Substitutions in a nanobody designed against an Mth938-like protein

The target was an Mth938-like domain-containing protein from Pseudomonadota.

Target sequence: MKYNLEQAPTIHTVHSFGWDSVRIGASLQLRSFIVTPDALYADWSAQVGVPLTSEDLAPLQKLGADIILIGTGPEQCLPDMAPFRAFVDRGQSIEFMSSTAACRTYNILAIEQRKVAAGIILPLGMKP

Starting nanobody, numbered sequentially rather than by an antibody scheme: EVQLVESGGGLVQAGGSLRLSCVASGISIDTYAMAWYRQPPGNERDWVATIYGDIPNYADSVKGRFTVSRDNAKNTLYLQMNSLEPEDTATYYCWDWKRKIWGQGTLVTVSS

The two are predicted to dock like this:
């Protein structure tokens, strides 16, 4: 793996996380959010244990990423696929995993300069 | 053996109330997301309500009428259903998000 050693701020990545929060650069997210390398969208409507709707997904669809990651909270939850038909019809990859796994996978893809978007549902776990 | 068992369903007049129970055995429900789903006759399962920690969430169709709660000491999830309508007729299932298991279901029939 080759690293870019330049010191310019360039992309949004997950710098740290706790059981109920995610730090992206200087910004601390305490609610579900959407992130791309170019932008951070706070206050995403998705919540743990609530099925994702077309309205929840519309912001992700409009971003035009090749790879969509959905972190479903503390555990992976495989949803009803009906709301995701628009992604499939456009040839977009959409993957579901725990929010912790989504944060880690997002960082790898973002650093590799892939067109990725991640919707991350909080919290990531239960208070210790 | 790990099981979720629903009870409390039955026939009720429109405007009436029922309380459903989902008793867990072989597992604890005390800190993780638990949900109620319902399957109307001839239709797919629809999400009704979820409780995560102490925070409930509801489908729009039941907000203000249904209340989800749990009693960790009794290892039981509850759904209080008020102001029932014929459209609430369905088999109701509980769902454990961590273990990905369903209960066997309890039938609720709301007559006019």
């Amino acid at each position: 793996m080759k690293y870019n050693l330049e010191q310019a701020p360039t992309i949004h990545t997950v710098h740290s996380f706790g059981w109920d929060s995610v730090r992206i650069g200087a910004s601390l997210q305490l609610r579900s959010f959407i992130v791309t390398p170019d932008a951070l969208y706070a206050d995403w409507s998705a919540q743990v244990g609530v099925p994702l709707t077309s309205e929840d997904l519309a912001p992700l669809q409009k971003l035009g990423a090749d790879i969509i990651l959905i972190g479903t909270g503390p555990e992976q939850c495989l949803p009803d696929m009906a709301p995701f038909r628009a992604f499939v019809d456009r040839g977009q990859s959409i993957e579901f995993m725990s929010s912790t796994a989504a944060c880690r996978t997002y960082n790898i893809l973002a650093i590799e300069q892939r067109k990725v978007a991640a919707g991350i549902i909080l919290p990531l776990g239960m208070k210790p | 053996e790990v099981q979720l068992v629903e009870s409390g369903g039955g026939l009720v007049q429109a405007g009436g109330s029922l309380r459903l129970s989902c008793v867990a055995s072989g597992i604890s429900i005390d800190t993780y997301a638990m949900a109620w789903y319902r399957q109307p006759p001839g239709n797919e399962r629809d999400w009704v309500a979820t409780i995560y920690g102490d925070i409930p969430n509801y489908a729009d169709s039941v907000k203000g009428r249904f209340t989800v709660s749990r009693d960790n000491a009794k290892n039981t999830l509850y759904l209080q259903m008020n102001s029932l309508e014929p459209e609430d007729t369905a088999t109701y299932y509980c769902w454990d998000w961590k273990r990905k298991i369903w209960g066997q279901g309890t039938l609720v029939t709301v007559s006019s």

All structures and outcomes below were computed predictions, not measurements.

Step 1. S28D+D30S moved an acidic side chain within the binder's CDR1, where neither original residue made steady contact with the target. The variant ranked worse than the starting design, which remained the running best. The model could not place it reliably on the target, and the original contacts did not explain the loss.

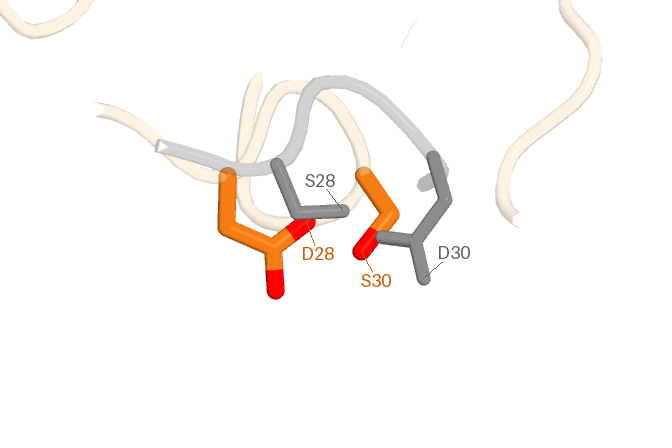
Close-up of S28D+D30S, with old side chains in gray and new ones in orange; target residues, otherwise blue, are too distant to be drawn. Here and below, any dashes link polar atoms that lie close in one sampled model; the discussion ignores those that don't recur across predictions.

Step 2. Y32N+N57I replaced Y32 in CDR1, which hydrogen-bonded to and lay against target E75, and N57 in CDR2, which touched target V50. Predicted affinity fell, and the pair was dropped. No dependable binding mode emerged. Losing either the tyrosine ring or the polar amide at position 57 could have been responsible.

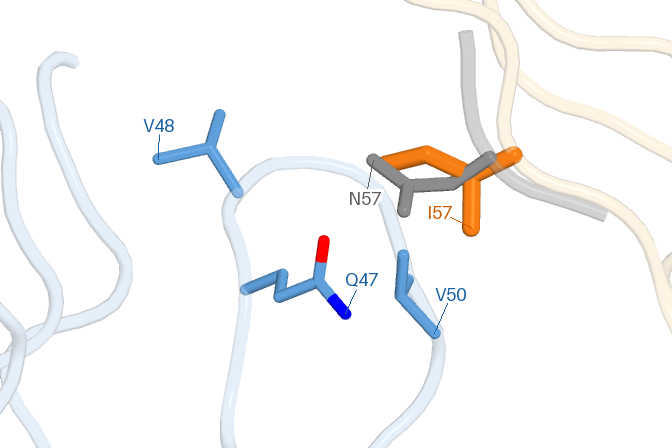
N57I beside target Q47, V48 and V50.

Step 3. Y32H+Y52L changed the tyrosine bonded to target E75 and a second one in CDR2. Binder Y52 rested against target V48, P74, P123 and M126 and hydrogen-bonded to the backbone of G125. The variant was predicted to bind worse and was set aside. Its placement was uncertain. Leucine lacks tyrosine's reach and hydroxyl, a plausible cost, although the histidine may also have contributed.

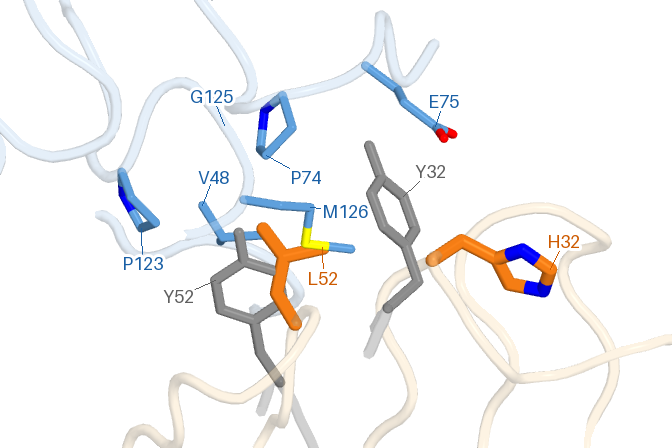
Y32H+Y52L with target V48, P74, E75, P123, G125 and M126.

Step 4. T31I put a larger, nonpolar side chain at a CDR1 position that only grazed target M126. The substitution was predicted to be harmful, so the starting design stayed the running best. Isoleucine might seem a good partner for methionine, but no reliable complex was obtained to show why it fared worse.

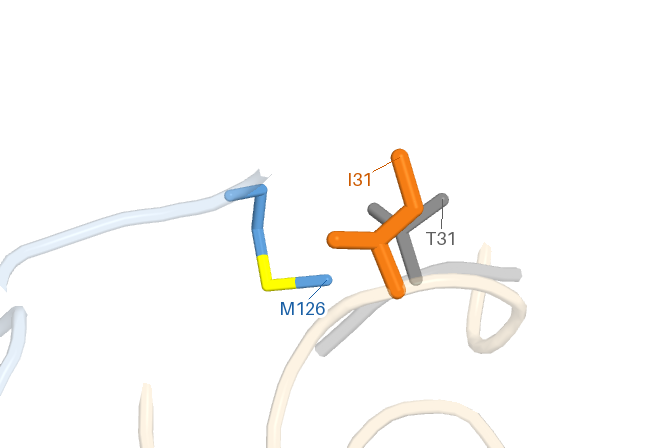
T31I near target M126, with the variant laid onto the earlier design's pose.

Step 5. Y32K+A33V altered adjacent CDR1 residues: Y32, bonded to target E75, and A33, which scarcely reached target V48. The variant ranked better and became the running best. Binder V33 now sat against target V48, while K32 only brushed target E75. Binder Y52, I55 and W97 gained contacts with target G125, P123 and P51, respectively. Valine probably filled nonpolar space that alanine had left open, and lysine may have attracted the glutamate from a distance, but this step did not separate their effects.

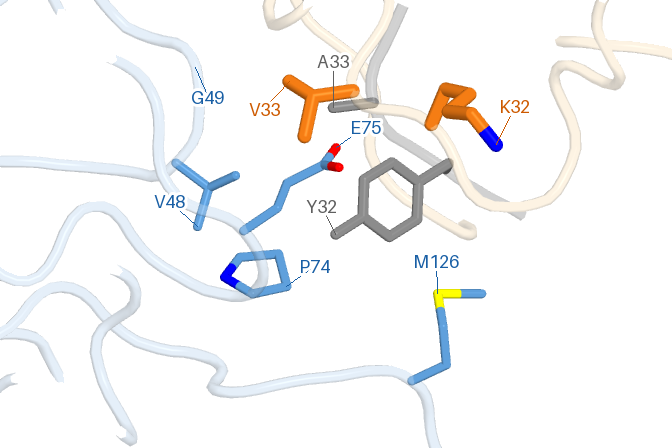
Y32K+A33V with target V48, G49, P74, E75 and M126.

Step 6. Y52E+G53A replaced two CDR2 residues. Y52 lay against target V48, P74, P123, G125 and M126, and binder G53 lightly touched that methionine. Predicted affinity fell sharply, and neither substitution was kept. The model found no convincing pose. A charged glutamate probably suited this largely nonpolar patch poorly, though the added methyl group at position 53 could also have strained the loop.

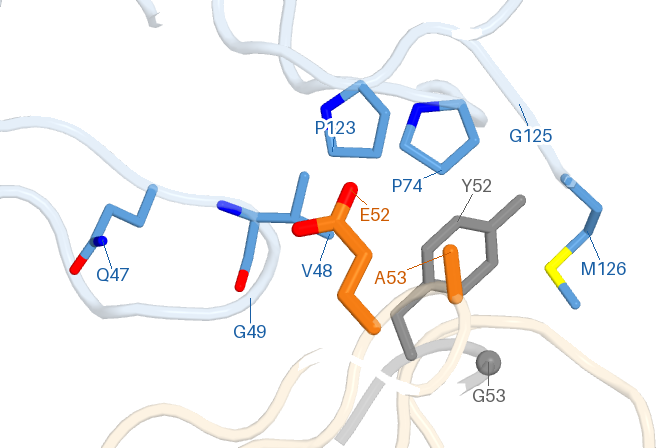
Y52E+G53A laid onto the earlier design's pose, among target Q47, V48, G49, P74, P123, G125 and M126.

Step 7. T31I was tried again, now in the running best from step 5, where T31 made marginal contact with target E75. The variant ranked worse and was discarded. Binder I31 did settle against target M126, and binder W97 reached target T72 and E75. However, the contacts gained in step 5 with target G125, P123 and P51 disappeared, suggesting that the isoleucine was accommodated at the expense of the wider fit.

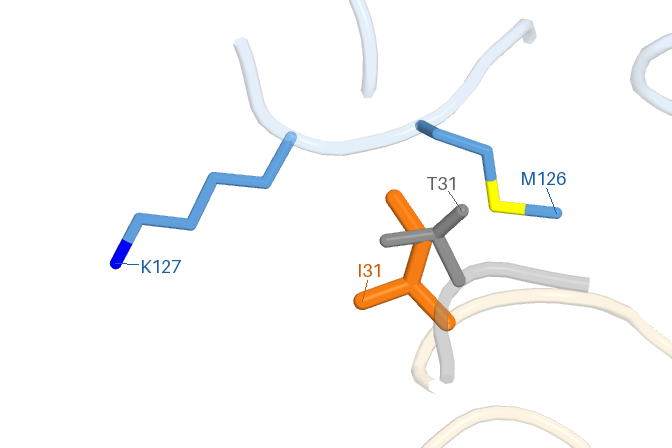
T31I near target M126 and K127, with the old binder laid onto the new pose.

Step 8. Y52L+K98H exchanged the tyrosine on the target's nonpolar patch around V48 and P74, along with a CDR3 lysine that lay against target E75. By the model, this variant was far less likely to bind, and the running best was unchanged. It could not be positioned with confidence. The likely costs were a lost aromatic surface and a lost positive charge beside the glutamate, in unknown proportion.

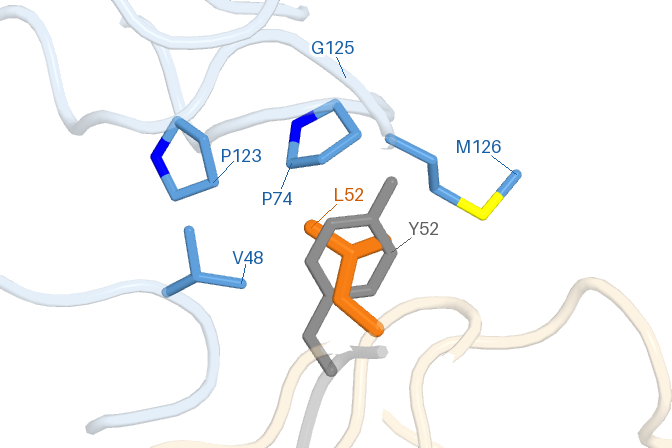
Y52L with target V48, P74, P123, G125 and M126.

Step 9. D30S+K100R changed D30 in CDR1, which skimmed target M126, and K100 in CDR3, which touched target L78 and hydrogen-bonded to its backbone. Predicted affinity rose, and both substitutions entered the running best. Each new residue kept its predecessor's contacts. Binder V33 gained contact with target E75, but binder D96 came close to that like charge, and binder W97 lost target P51. These mixed changes did not clearly explain the gain. Removing a negative charge may have helped at a site containing target E75 and D80, as might arginine's broader hydrogen-bonding group.

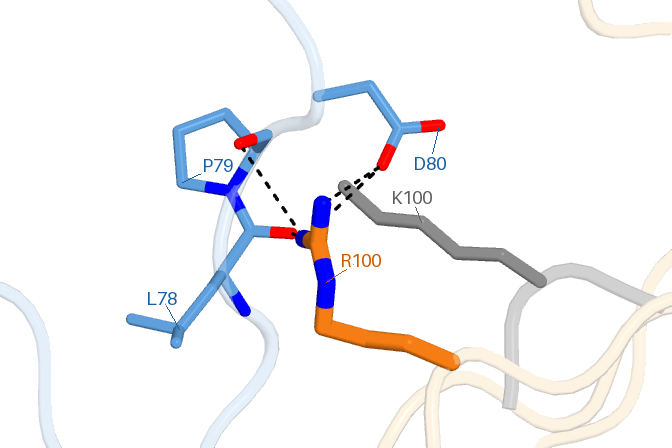
K100R beside target L78, P79 and D80.

Step 10. K32R swapped one basic residue for another where the binder's lysine was just within reach of target E75. The substitution was predicted to be harmless but no improvement, so K32 was retained. Arginine made the same faint contact, consistent with charge mattering more here than the exact shape of the side chain.

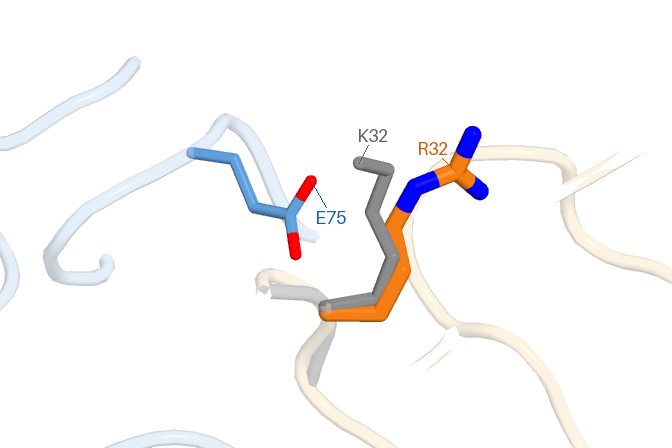
K32R near target E75.

Step 11. N57Y introduced an aromatic ring in CDR2, where the asparagine rested on target V50. The variant ranked far worse and was not carried forward. The tyrosine touched both Q47 and V50 of the target, while binder V33 and D96 drew away from target E75. The ring may have been too bulky to preserve the fit, despite making an additional contact of its own.

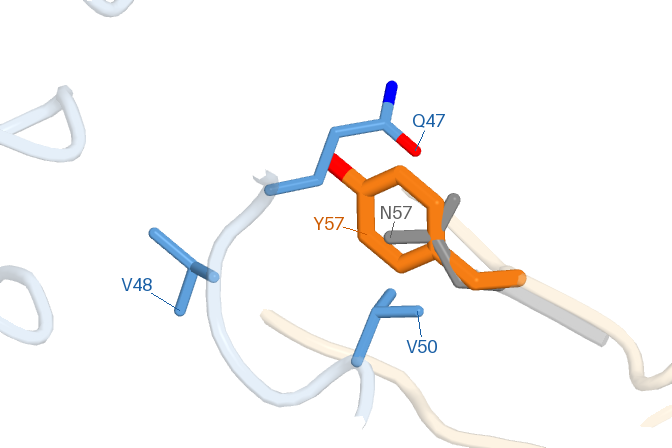
N57Y with target Q47, V48 and V50.

Step 12. P56L replaced a CDR2 proline that had no lasting contact with the target. The variant was predicted to bind far better and became the running best. The leucine made no lasting contact either, but neighboring N57 now touched target Q47 and hydrogen-bonded to the backbone of target V48. Binder W97 regained target P51 and binder D96 moved away from target E75, although binder Y52 lost target P123. The benefit was probably indirect: proline restricts the backbone, and its removal may have let the loop present N57 more favorably.

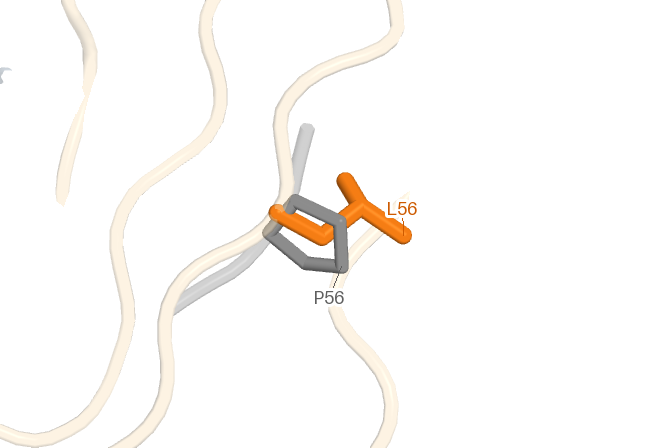
P56L, with no target residue near enough to be drawn.

Step 13. K32Y restored the original tyrosine in place of the lysine that grazed target E75. Predicted affinity fell, and the lysine stayed. Tyrosine also only grazed the glutamate. Binder I55 gained target V48, but binder V33 lost its contacts with target V48 and E75, including a hydrogen bond from its own backbone to E75. This isolated reversal suggested that lysine was useful in its own right, through its charge or by letting V33 seat properly.

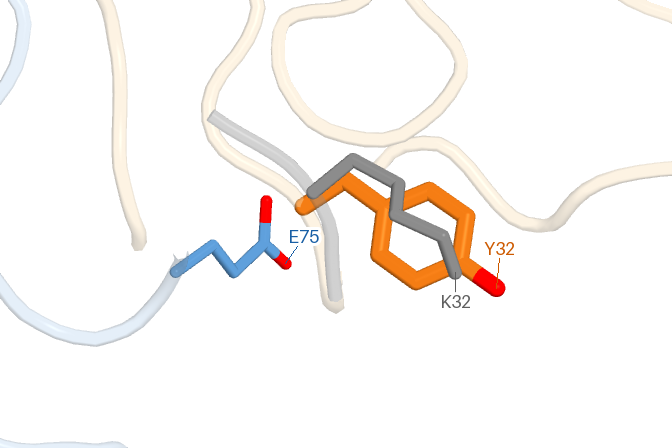
K32Y near target E75.

Step 14. T50V exchanged a hydroxyl for a methyl group in CDR2, where T50 lay against target G49 and hydrogen-bonded to its backbone. The substitution was predicted to be harmful and was dropped. The new valine still touched G49 but could not form the bond, and binder W97 also lost its bond to that backbone. Contacts around binder V33, Y52 and I55 shifted as well. Because threonine and valine are similar in shape, the missing hydroxyl was the likely cause.

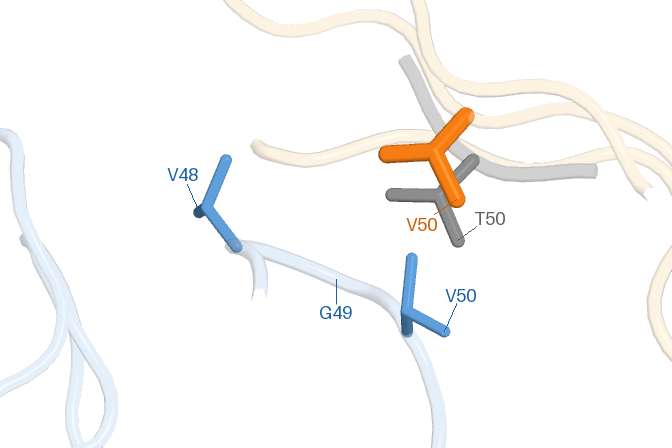
Binder T50V with target V48, G49 and V50.

Step 15. K32T+R100P removed two positive charges: K32, at the fringe of target E75, and R100, hydrogen-bonded to the backbone of target L78. The variant ranked worse, leaving the running best in place. Threonine remained marginally in touch with E75, while proline made no steady contact. Among other shifts, binder V33 lost its hold on target E75, and the acidic binder D96 again approached it. Lost hydrogen bonds and less favorable charge were plausible causes, but neither substitution could be singled out.

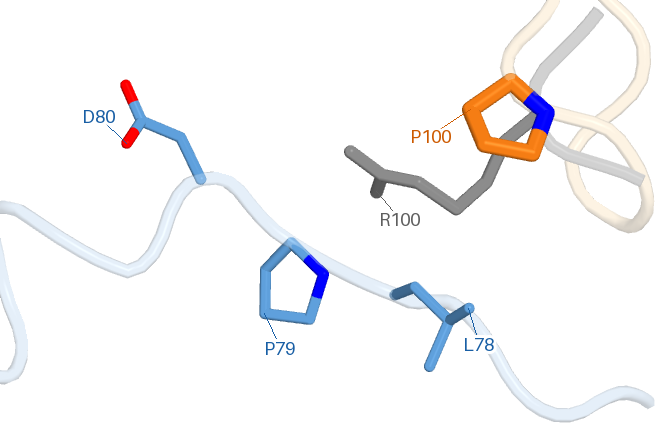
R100P beside target L78, P79 and D80.

Step 16. K32Y+V33N changed the lysine near target E75 and the valine that contacted target V48, E75 and C77 and bonded to E75 through its backbone. The variant was predicted to bind far worse and was discarded. The tyrosine had no stable partner, and the asparagine only brushed target G49 and C77. Binder Y52 and W97 lost their hydrogen bonds to the target backbone. The fall exceeded that for K32Y alone, suggesting that a polar amide was a poor replacement for valine's nonpolar packing.

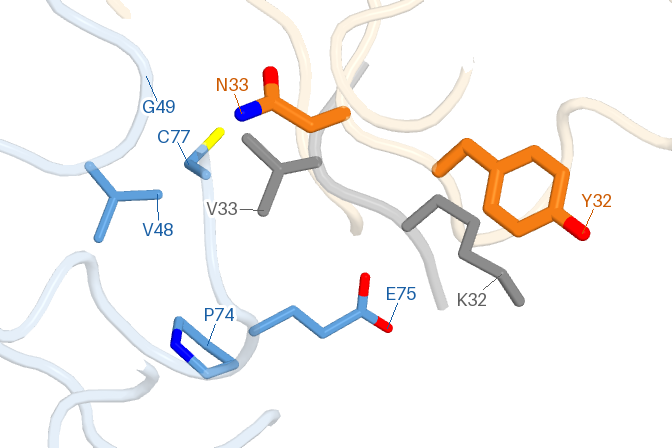
K32Y+V33N with target V48, G49, P74, E75 and C77.

Step 17. N57V replaced the CDR2 asparagine that touched target Q47 and V50 and hydrogen-bonded to Q47 and the backbone of target V48. Predicted affinity fell steeply, and the asparagine was kept. Valine retained only the contact with target V50, and both hydrogen bonds vanished. Binder V33 and Y52 also lost target E75 and V48, respectively, and new contacts elsewhere did not compensate. Together with N57Y, this pointed to a need for a compact polar side chain at position 57.

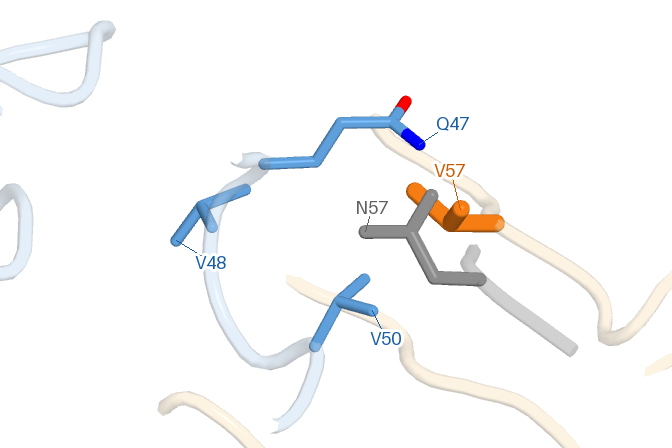
N57V with target Q47, V48 and V50.

The best design overall came from step 12 and carried D30S+Y32K+A33V+P56L+K100R. It ranked far better than the starting nanobody, and its interface was predicted with confidence.

Final sequence: EVQLVESGGGLVQAGGSLRLSCVASGISISTKVMAWYRQPPGNERDWVATIYGDILNYADSVKGRFTVSRDNAKNTLYLQMNSLEPEDTATYYCWDWKRRIWGQGTLVTVSS

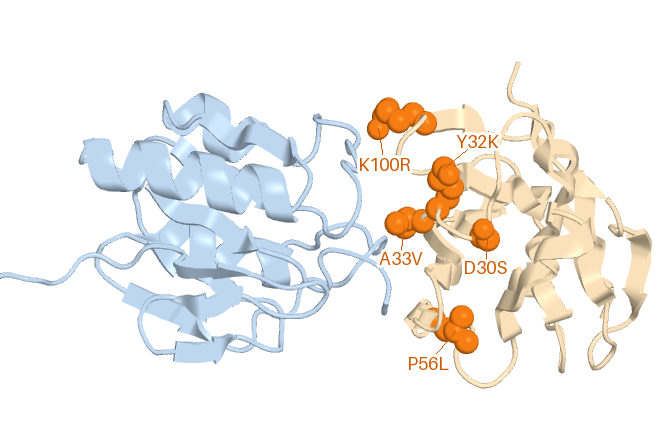
The whole final complex, with the target in pale blue, the binder in pale orange and side chains that differ from the start as orange spheres.

The predictions favored a binder that combined nonpolar packing with hydrogen bonds to the backbone of the target's loops. A small hydrophobic residue, V33, fitted against target V48, E75 and C77. The aromatic Y52 covered target V48, P74, G125 and M126, and every variant lacking it ranked worse, although it was never changed alone. Compact polar residues were preferred at binder positions 50 and 57, with threonine bonding to target G49 and asparagine to target Q47 and V48. Binder W47 on target V50 and P51, I55 on target P123, and W97 on target G49, P51 and C77 supplied further packing but were never varied.

Around this core, the predictions favored lysine or arginine at binder position 32 near target E75, and leucine over proline at position 56. Binder K98 beside target E75, R100 at the backbone of target L78 and a neutral S30 also belonged to the best design, though these positions were tested only in paired substitutions. The changes to avoid, by the model, were isoleucine at 31, a return to tyrosine at 32, loss of the hydroxyl at 50, and a bulky or nonpolar residue at 57. With less certainty, the same held for a polar residue at 33, loss of the ring at 52 and proline at 100.